# A nanobody against a Brachyspira thermonuclease family protein

The starting design is a nanobody (VHH) that rests all three CDR loops on a thermonuclease family protein from Brachyspira.

Target sequence: MDGDTISYNNNLYRFIGIDAPELEQVYGKEARDYVSNLIKNSDKVSMLVSSYDIFDRILCHVLIDDVPLAYYMIEEKLAKETVLKYGDNGFSEIASNIVYLSKFQGRRKFTDPARYRRENR

Starting nanobody: QVQLQESGGGLVQAGGSLRLSCAASGHTFGVFGMGWFRQAPGKEREFVGAIKRYSGRTSYADSVKDRFTISRDNAKNTVYLEMNNLKPEDTAVYYCAALVSTDGDYSLPSDYDYWGQGTQVTVSS

Folding the sequences together gives this model.
Amino acid sequence: MDGDTISYNNNLYRFIGIDAPELEQVYGKEARDYVSNLIKNSDKVSMLVSSYDIFDRILCHVLIDDVPLAYYMIEEKLAKETVLKYGDNGFSEIASNIVYLSKFQGRRKFTDPARYRRENR
Amino acid sequence: QVQLQESGGGLVQAGGSLRLSCAASGHTFGVFGMGWFRQAPGKEREFVGAIKRYSGRTSYADSVKDRFTISRDNAKNTVYLEMNNLKPEDTAVYYCAALVSTDGDYSLPSDYDYWGQGTQVTVSS
């Protein structure tokens, strides 16, 4: 489990619209712990499922007390938006909001997780 | 555009309590933080505390820590400042402010984009 994935009932879920640092990256453990704490401390967790990726992960938005998890992650500078590159995954309003909020995301810097993965494996 | 309106100020005796409200309206979706500041006559505007919109994490000036509590009601776009054990030195005009960037320093007035008109709090000894 890292900052953009969770495991539940033998399924892997991947959060759409964002990309969090890998566990080994700077802020990777912080991102994972933040997601874990949001889920643990919320009154309600739900999911909006889109599809599966080529690794059989369930692509979804997670809602923490009816608010997309992505908004929390952008606020804490613990994820970068991926909507402009990969599209809205069938949830145009949430995707538009992710793009809008990411314009104001601050300067906590970590290597793009996709680039990190290529350069380190 | 974001509009902010404070309310709840007034006169209170030392040791008393007040609860201030800040209602936000307009294009509030992009507001990442709400801050409370205060200004006594002849002094610079001073940070009191702030709250993040989504996480709800709060921070406070040392002078008010453990006496003041910030909370929020996101459904009403309202932030509250609960002030307990008030002291004469807490006398000031209290302002709420909205910050639309995650890059800002929540304690710096210059980093806030929108401001309310202020509400007077007077603590008598």

Numbering runs sequentially along each chain, not by an antibody scheme. CDR1 lies against the target helix carrying N97, Y100, L101 and F104. CDR2 meets the target's acidic pair, E75 and E76, and CDR3 reaches its loop at Q105 and G106. Every structure, gain and loss described here is computed rather than measured.

Each trial alters the best design so far, called the template.

## CDR1 and the target helices

What happens with F29L, which replaces a ring lying against the target's Y71, N97, Y100 and L101?

Predicted binding is greatly reduced, and the template keeps F29. The variant cannot be placed reliably on the target, so its contacts are unknown. Hydrophobic character alone is apparently not enough here.

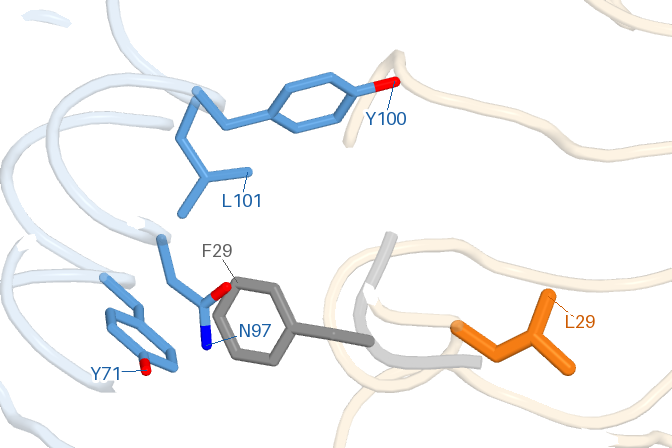
F29L, with the old side chain in gray, the new one in orange, and target Y71, N97, Y100 and L101 in blue. These views use one predicted model apiece and draw its polar contacts as dashes; only those that persist from model to model count as bonds in the text.

How does F32L fare, where the original ring touches the target's E75, L101 and F104?

It is predicted to destabilize the complex and is dropped. Leucine only grazes those residues, and binder F29 loses target Y71, although binder Y54 picks up target L101. The smaller side chain probably fills this space less well.

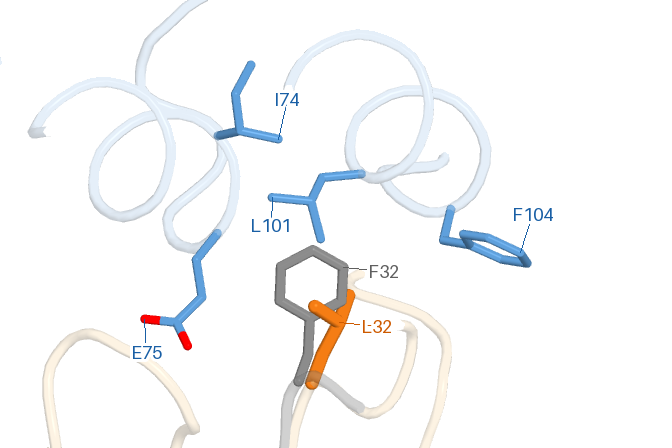
F32L beside target I74, E75, L101 and F104.

## The acidic patch and its surroundings

Binder G30 skims the target's Y100 and L101, R57 forms a salt bridge with target E76, and D103 touches target G106. What do G30M, R57K and D103H do together?

They are predicted to be very harmful and are discarded. No dependable binding arrangement emerges. Lysine keeps the positive charge, whereas methionine adds bulk and histidine removes a negative charge, but this trial cannot separate their effects.

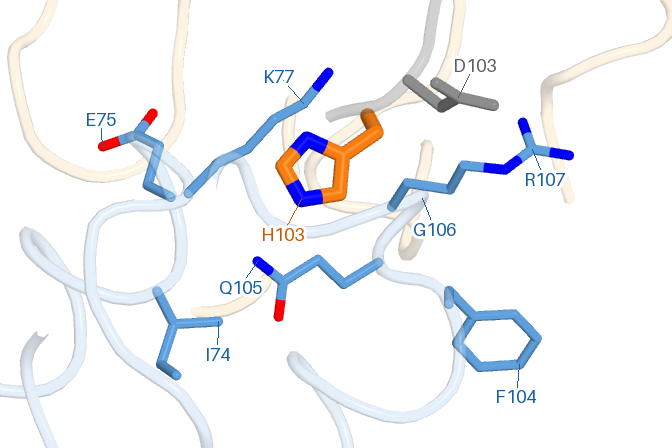
D103H near target K77, Q105, G106 and R107.

What if F29L is joined by Y54F and V100R? Next to the F29 site, binder Y54 lies against the target's V67, Y71, Y72 and E75, while binder V100 just brushes target F104.

Predicted binding is sharply reduced, so the template stands. The model offers no trustworthy contacts. Since F29L alone is enough for a large loss, little can be concluded about its companions.

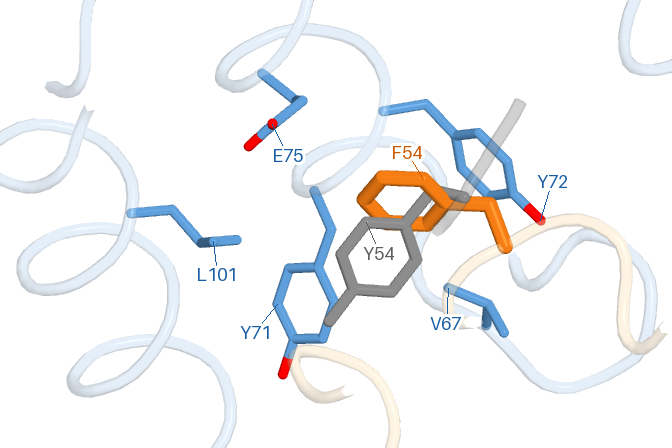
Y54F among target V67, Y71, Y72 and E75.

What does S55A do? This serine touches target Y34 and hydrogen-bonds to target E76, while its backbone bonds to target E75.

The change is predicted to destabilize the complex greatly, and serine stays. The nanobody's placement becomes uncertain. Alanine lacks only the hydroxyl, which suggests that this small polar group matters beside the acidic pair in this template.

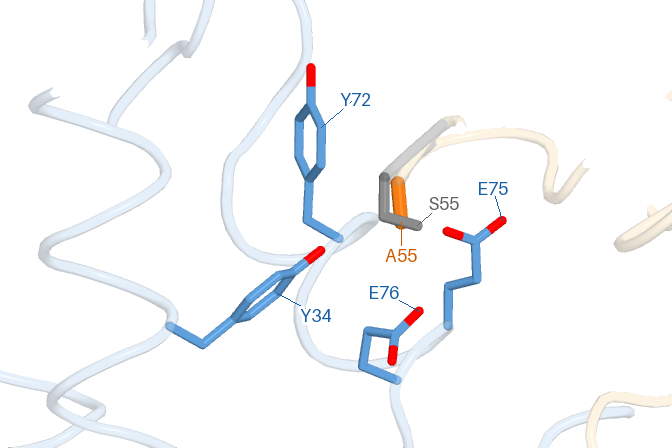
S55A beside target Y34, Y72, E75 and E76.

## CDR3 and the far edge of the interface

How do G30A and D103T fare, replacing the glycine near target Y100 and L101 and the aspartate against target G106?

The pair is predicted to be very harmful and is set aside. With no reliable model of the complex, contacts cannot explain why. Lost backbone freedom at the glycine and lost charge at the aspartate are both possibilities.

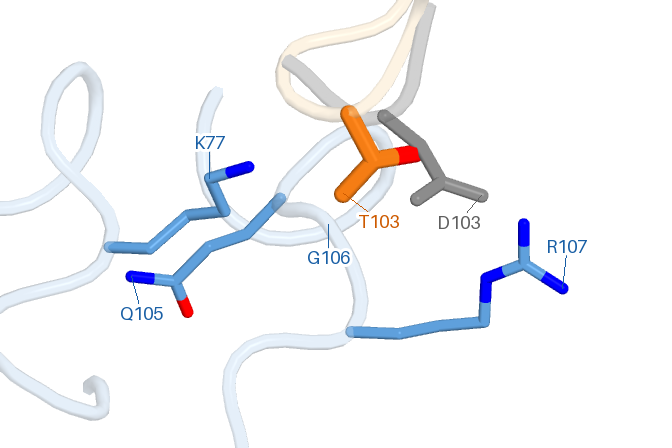
D103T, laid onto the template's pose, near target K77, Q105, G106 and R107.

What comes of V100R, S101Q and T102N? Binder V100 and S101 scarcely reach target F104. Binder T102 touches the target's E75, K77 and Q105, with hydrogen bonds to K77 and the backbone of F104 and G106.

Predicted binding is greatly improved, and all three changes enter the template. Binder R100 and Q101 now rest against target F104, and R100 hydrogen-bonds to target Y100. Binder N102 keeps the main-chain bond with target F104 and bonds to the backbone of target E75 and Q105. In CDR2, S55 gains a hydrogen bond to target E75, while K52 loses its packing against target E76. Longer side chains probably cover the aromatic ring better, and an amide suits exposed backbone, but no single change can be credited.

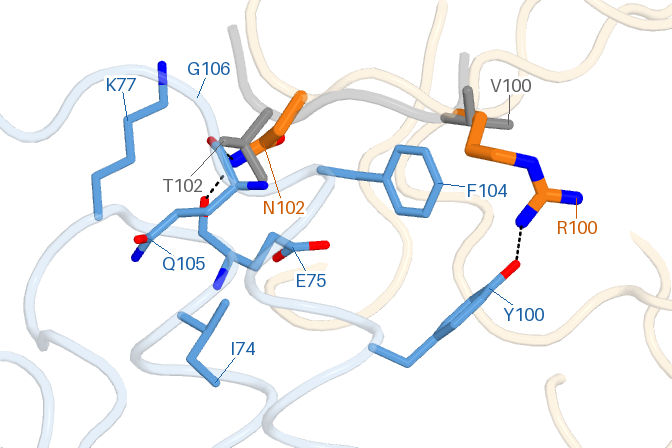
T102N and V100R with target E75, Y100, F104 and Q105.

## Aromatic and charged contacts across the loops

In this template, binder Y54 also touches target L101, R57 still pairs with target E76, and D103 adds a salt bridge to target K77 and a backbone contact at target R107. What follows from Y54N, R57Y and D103N?

The set is predicted to destabilize the complex severely and is not kept. Its binding geometry is unresolved. Removing a large ring and the charges behind both salt bridges could each contribute.

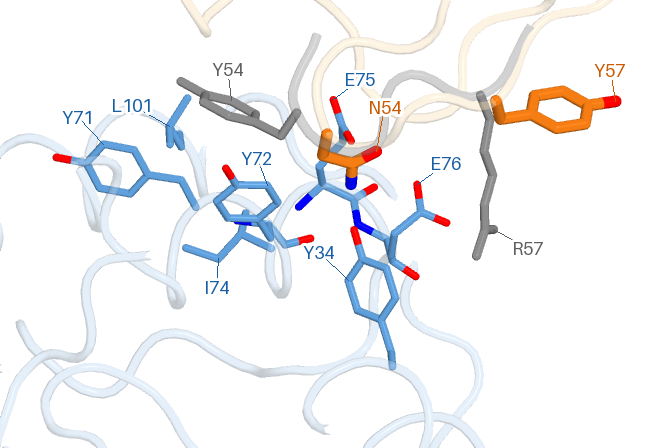
Y54N and R57Y, laid onto the template's pose, near target Y34, Y71, Y72, E75 and E76.

What about F29V, F32V and R57D, which replace the two rings touching target L101 and the arginine paired with target E76?

Predicted binding is much reduced, leaving the template as it is. No credible contacts can be read. Valine may be too short at position 32, and aspartate may repel target E76, though neither is tested alone.

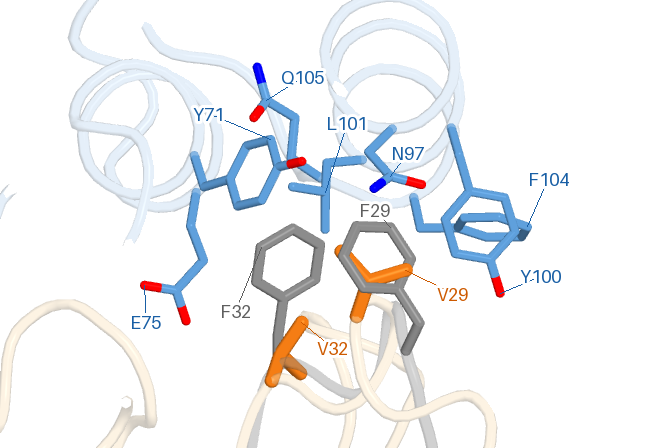
F29V and F32V near target Y71, E75, Y100, L101 and F104.

How does the design respond to Y54P and R57Y, at the ring against target Y71 and Y72 and the salt bridge to target E76?

These changes are predicted to be highly harmful, and neither is retained. The model finds no convincing placement. Proline removes the aromatic ring and constrains a backbone that bonds to target E75, while tyrosine lacks arginine's charge, so either could be responsible.

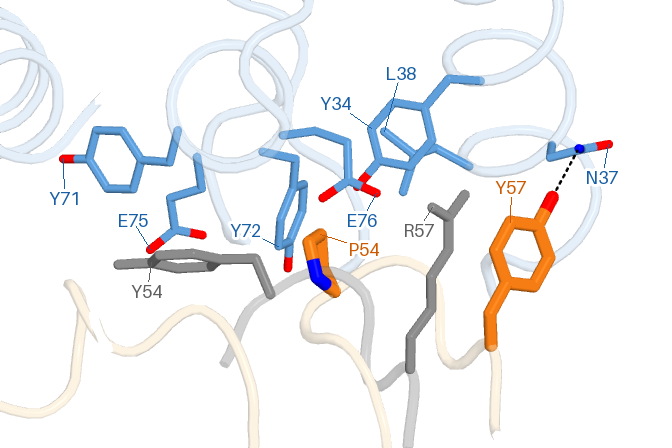
Y54P and R57Y near target Y34, Y71, Y72, E75 and E76.

Binder G30 sits near target Y100, F32 touches target E75, L101 and F104, and binder Q101 also meets that F104. What is the effect of G30L, F32M and Q101E?

The combination is predicted to destabilize the complex strongly and is rejected. L30 reaches target Y100 and E101 stays against target F104, but M32 loses that ring. Binder F29 leaves target Y71, and binder R100 and N102 lose their hydrogen bonds to target Y100 and Q105, respectively. These scattered losses seem to outweigh the added contact.

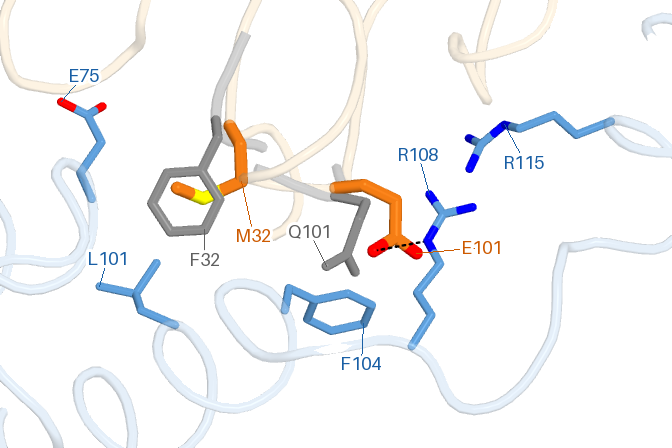
F32M and Q101E, with the old binder laid onto the new pose, near target E75, L101, F104, R108 and R115.

What does F29L do alongside the revised CDR3, with the phenylalanine still against target Y71, N97, Y100 and L101?

Once more, predicted binding is greatly reduced and the change is dropped. The complex is again too uncertain to interpret, so the CDR3 gains apparently cannot compensate for leucine here.

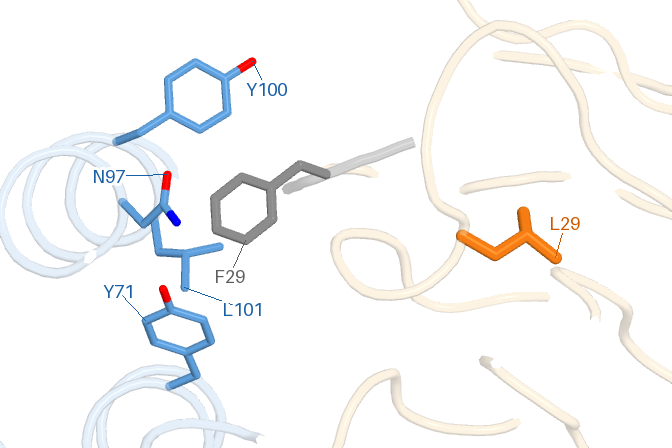
F29L, laid onto the template's pose, beside target Y71, N97, Y100 and L101.

How do F32Y, R57K and N102L fare, altering the ring against target L101 and F104, the partner of target E76, and the amide bonded to the target backbone?

Together they are predicted to be very harmful, so the template is unchanged. Y32 keeps the ring contacts and adds a bond to the backbone of target L101, and K57 keeps the salt bridge. L102 retains the main-chain bond with target F104 but exchanges the bonds to target E75 and Q105 for packing. Leaving those backbone groups unpaired is a plausible cause, although it is not isolated.

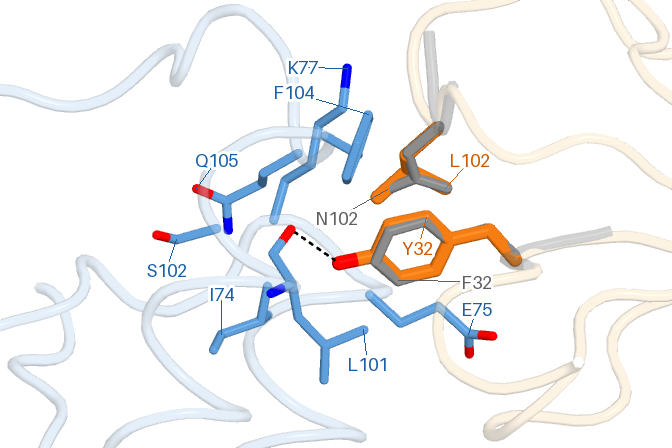
N102L and F32Y among target E75, K77, L101, F104 and Q105.

## CDR1 beside target N97

What does F29T do at the site bordered by target Y71, N97, Y100 and L101?

It is predicted to stabilize the complex and joins the template. Threonine makes only glancing contact with target N97 and L101. Binder F32 gains target Q105, while binder R100 loses its bond to target Y100. The contacts do not readily explain the gain. Given leucine's losses, this spot may accommodate a flat ring or a small polar group better than a branched hydrocarbon.

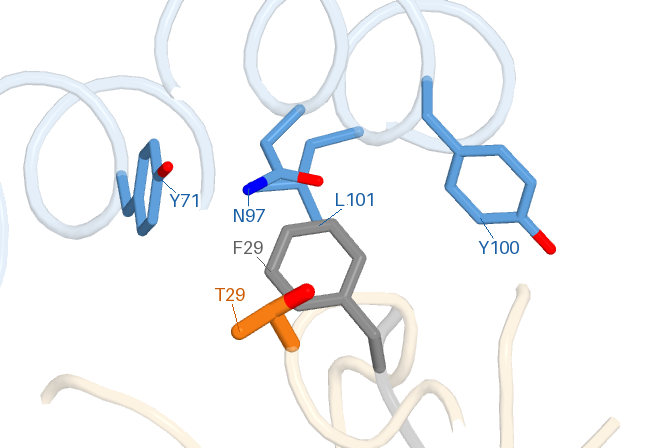
F29T beside target Y71, N97, Y100 and L101.

What happens with G30H and Y106R, where the glycine lightly touches target Y100 and L101 and the CDR3 tyrosine has no lasting target contact?

The pair is predicted to be helpful, and both are kept. H30 hydrogen-bonds to target N97 and leans on target Y100, while binder S55 loses a hydrogen bond to target E75. Histidine's polar ring plausibly suits this neighboring amide and aromatic pair. Binder R106 has no lasting contact either, but an indirect contribution cannot be excluded.

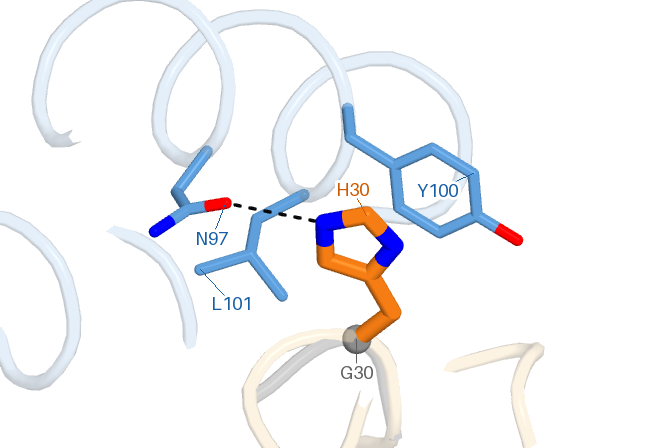
G30H beside target N97, Y100 and L101.

## The whole interface

The best design carries F29T, G30H, V100R, S101Q, T102N and Y106R. Its predicted binding is greatly improved over the start, and its interface is modelled with confidence.

Final nanobody: QVQLQESGGGLVQAGGSLRLSCAASGHTTHVFGMGWFRQAPGKEREFVGAIKRYSGRTSYADSVKDRFTISRDNAKNTVYLEMNNLKPEDTAVYYCAALRQNDGDRSLPSDYDYWGQGTQVTVSS

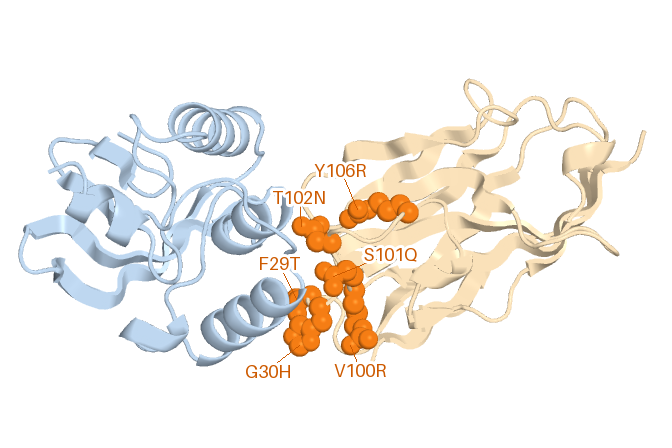
The final complex, with the target in pale blue, the binder in pale orange and the changed side chains as orange spheres.

What does this target want from a binder?

The predictions favor aromatic rings at binder positions 32 and 54 against the target helices, with positive K52 and R57 and a small polar S55 around target E75 and E76. In CDR3, they favor long polar side chains at 100 and 101 over target F104, an amide at 102 for the target backbone, and aspartate at 103 opposite target K77. In CDR1, T29 and H30 both hydrogen-bond to target N97 in the final model.

The clearest changes to avoid are leucine at binder position 29 or 32 and alanine at 55. Removing the ring at 54, the charge at 57 or 103, or the amide at 102 also looks unfavorable, though that evidence comes only from combined changes.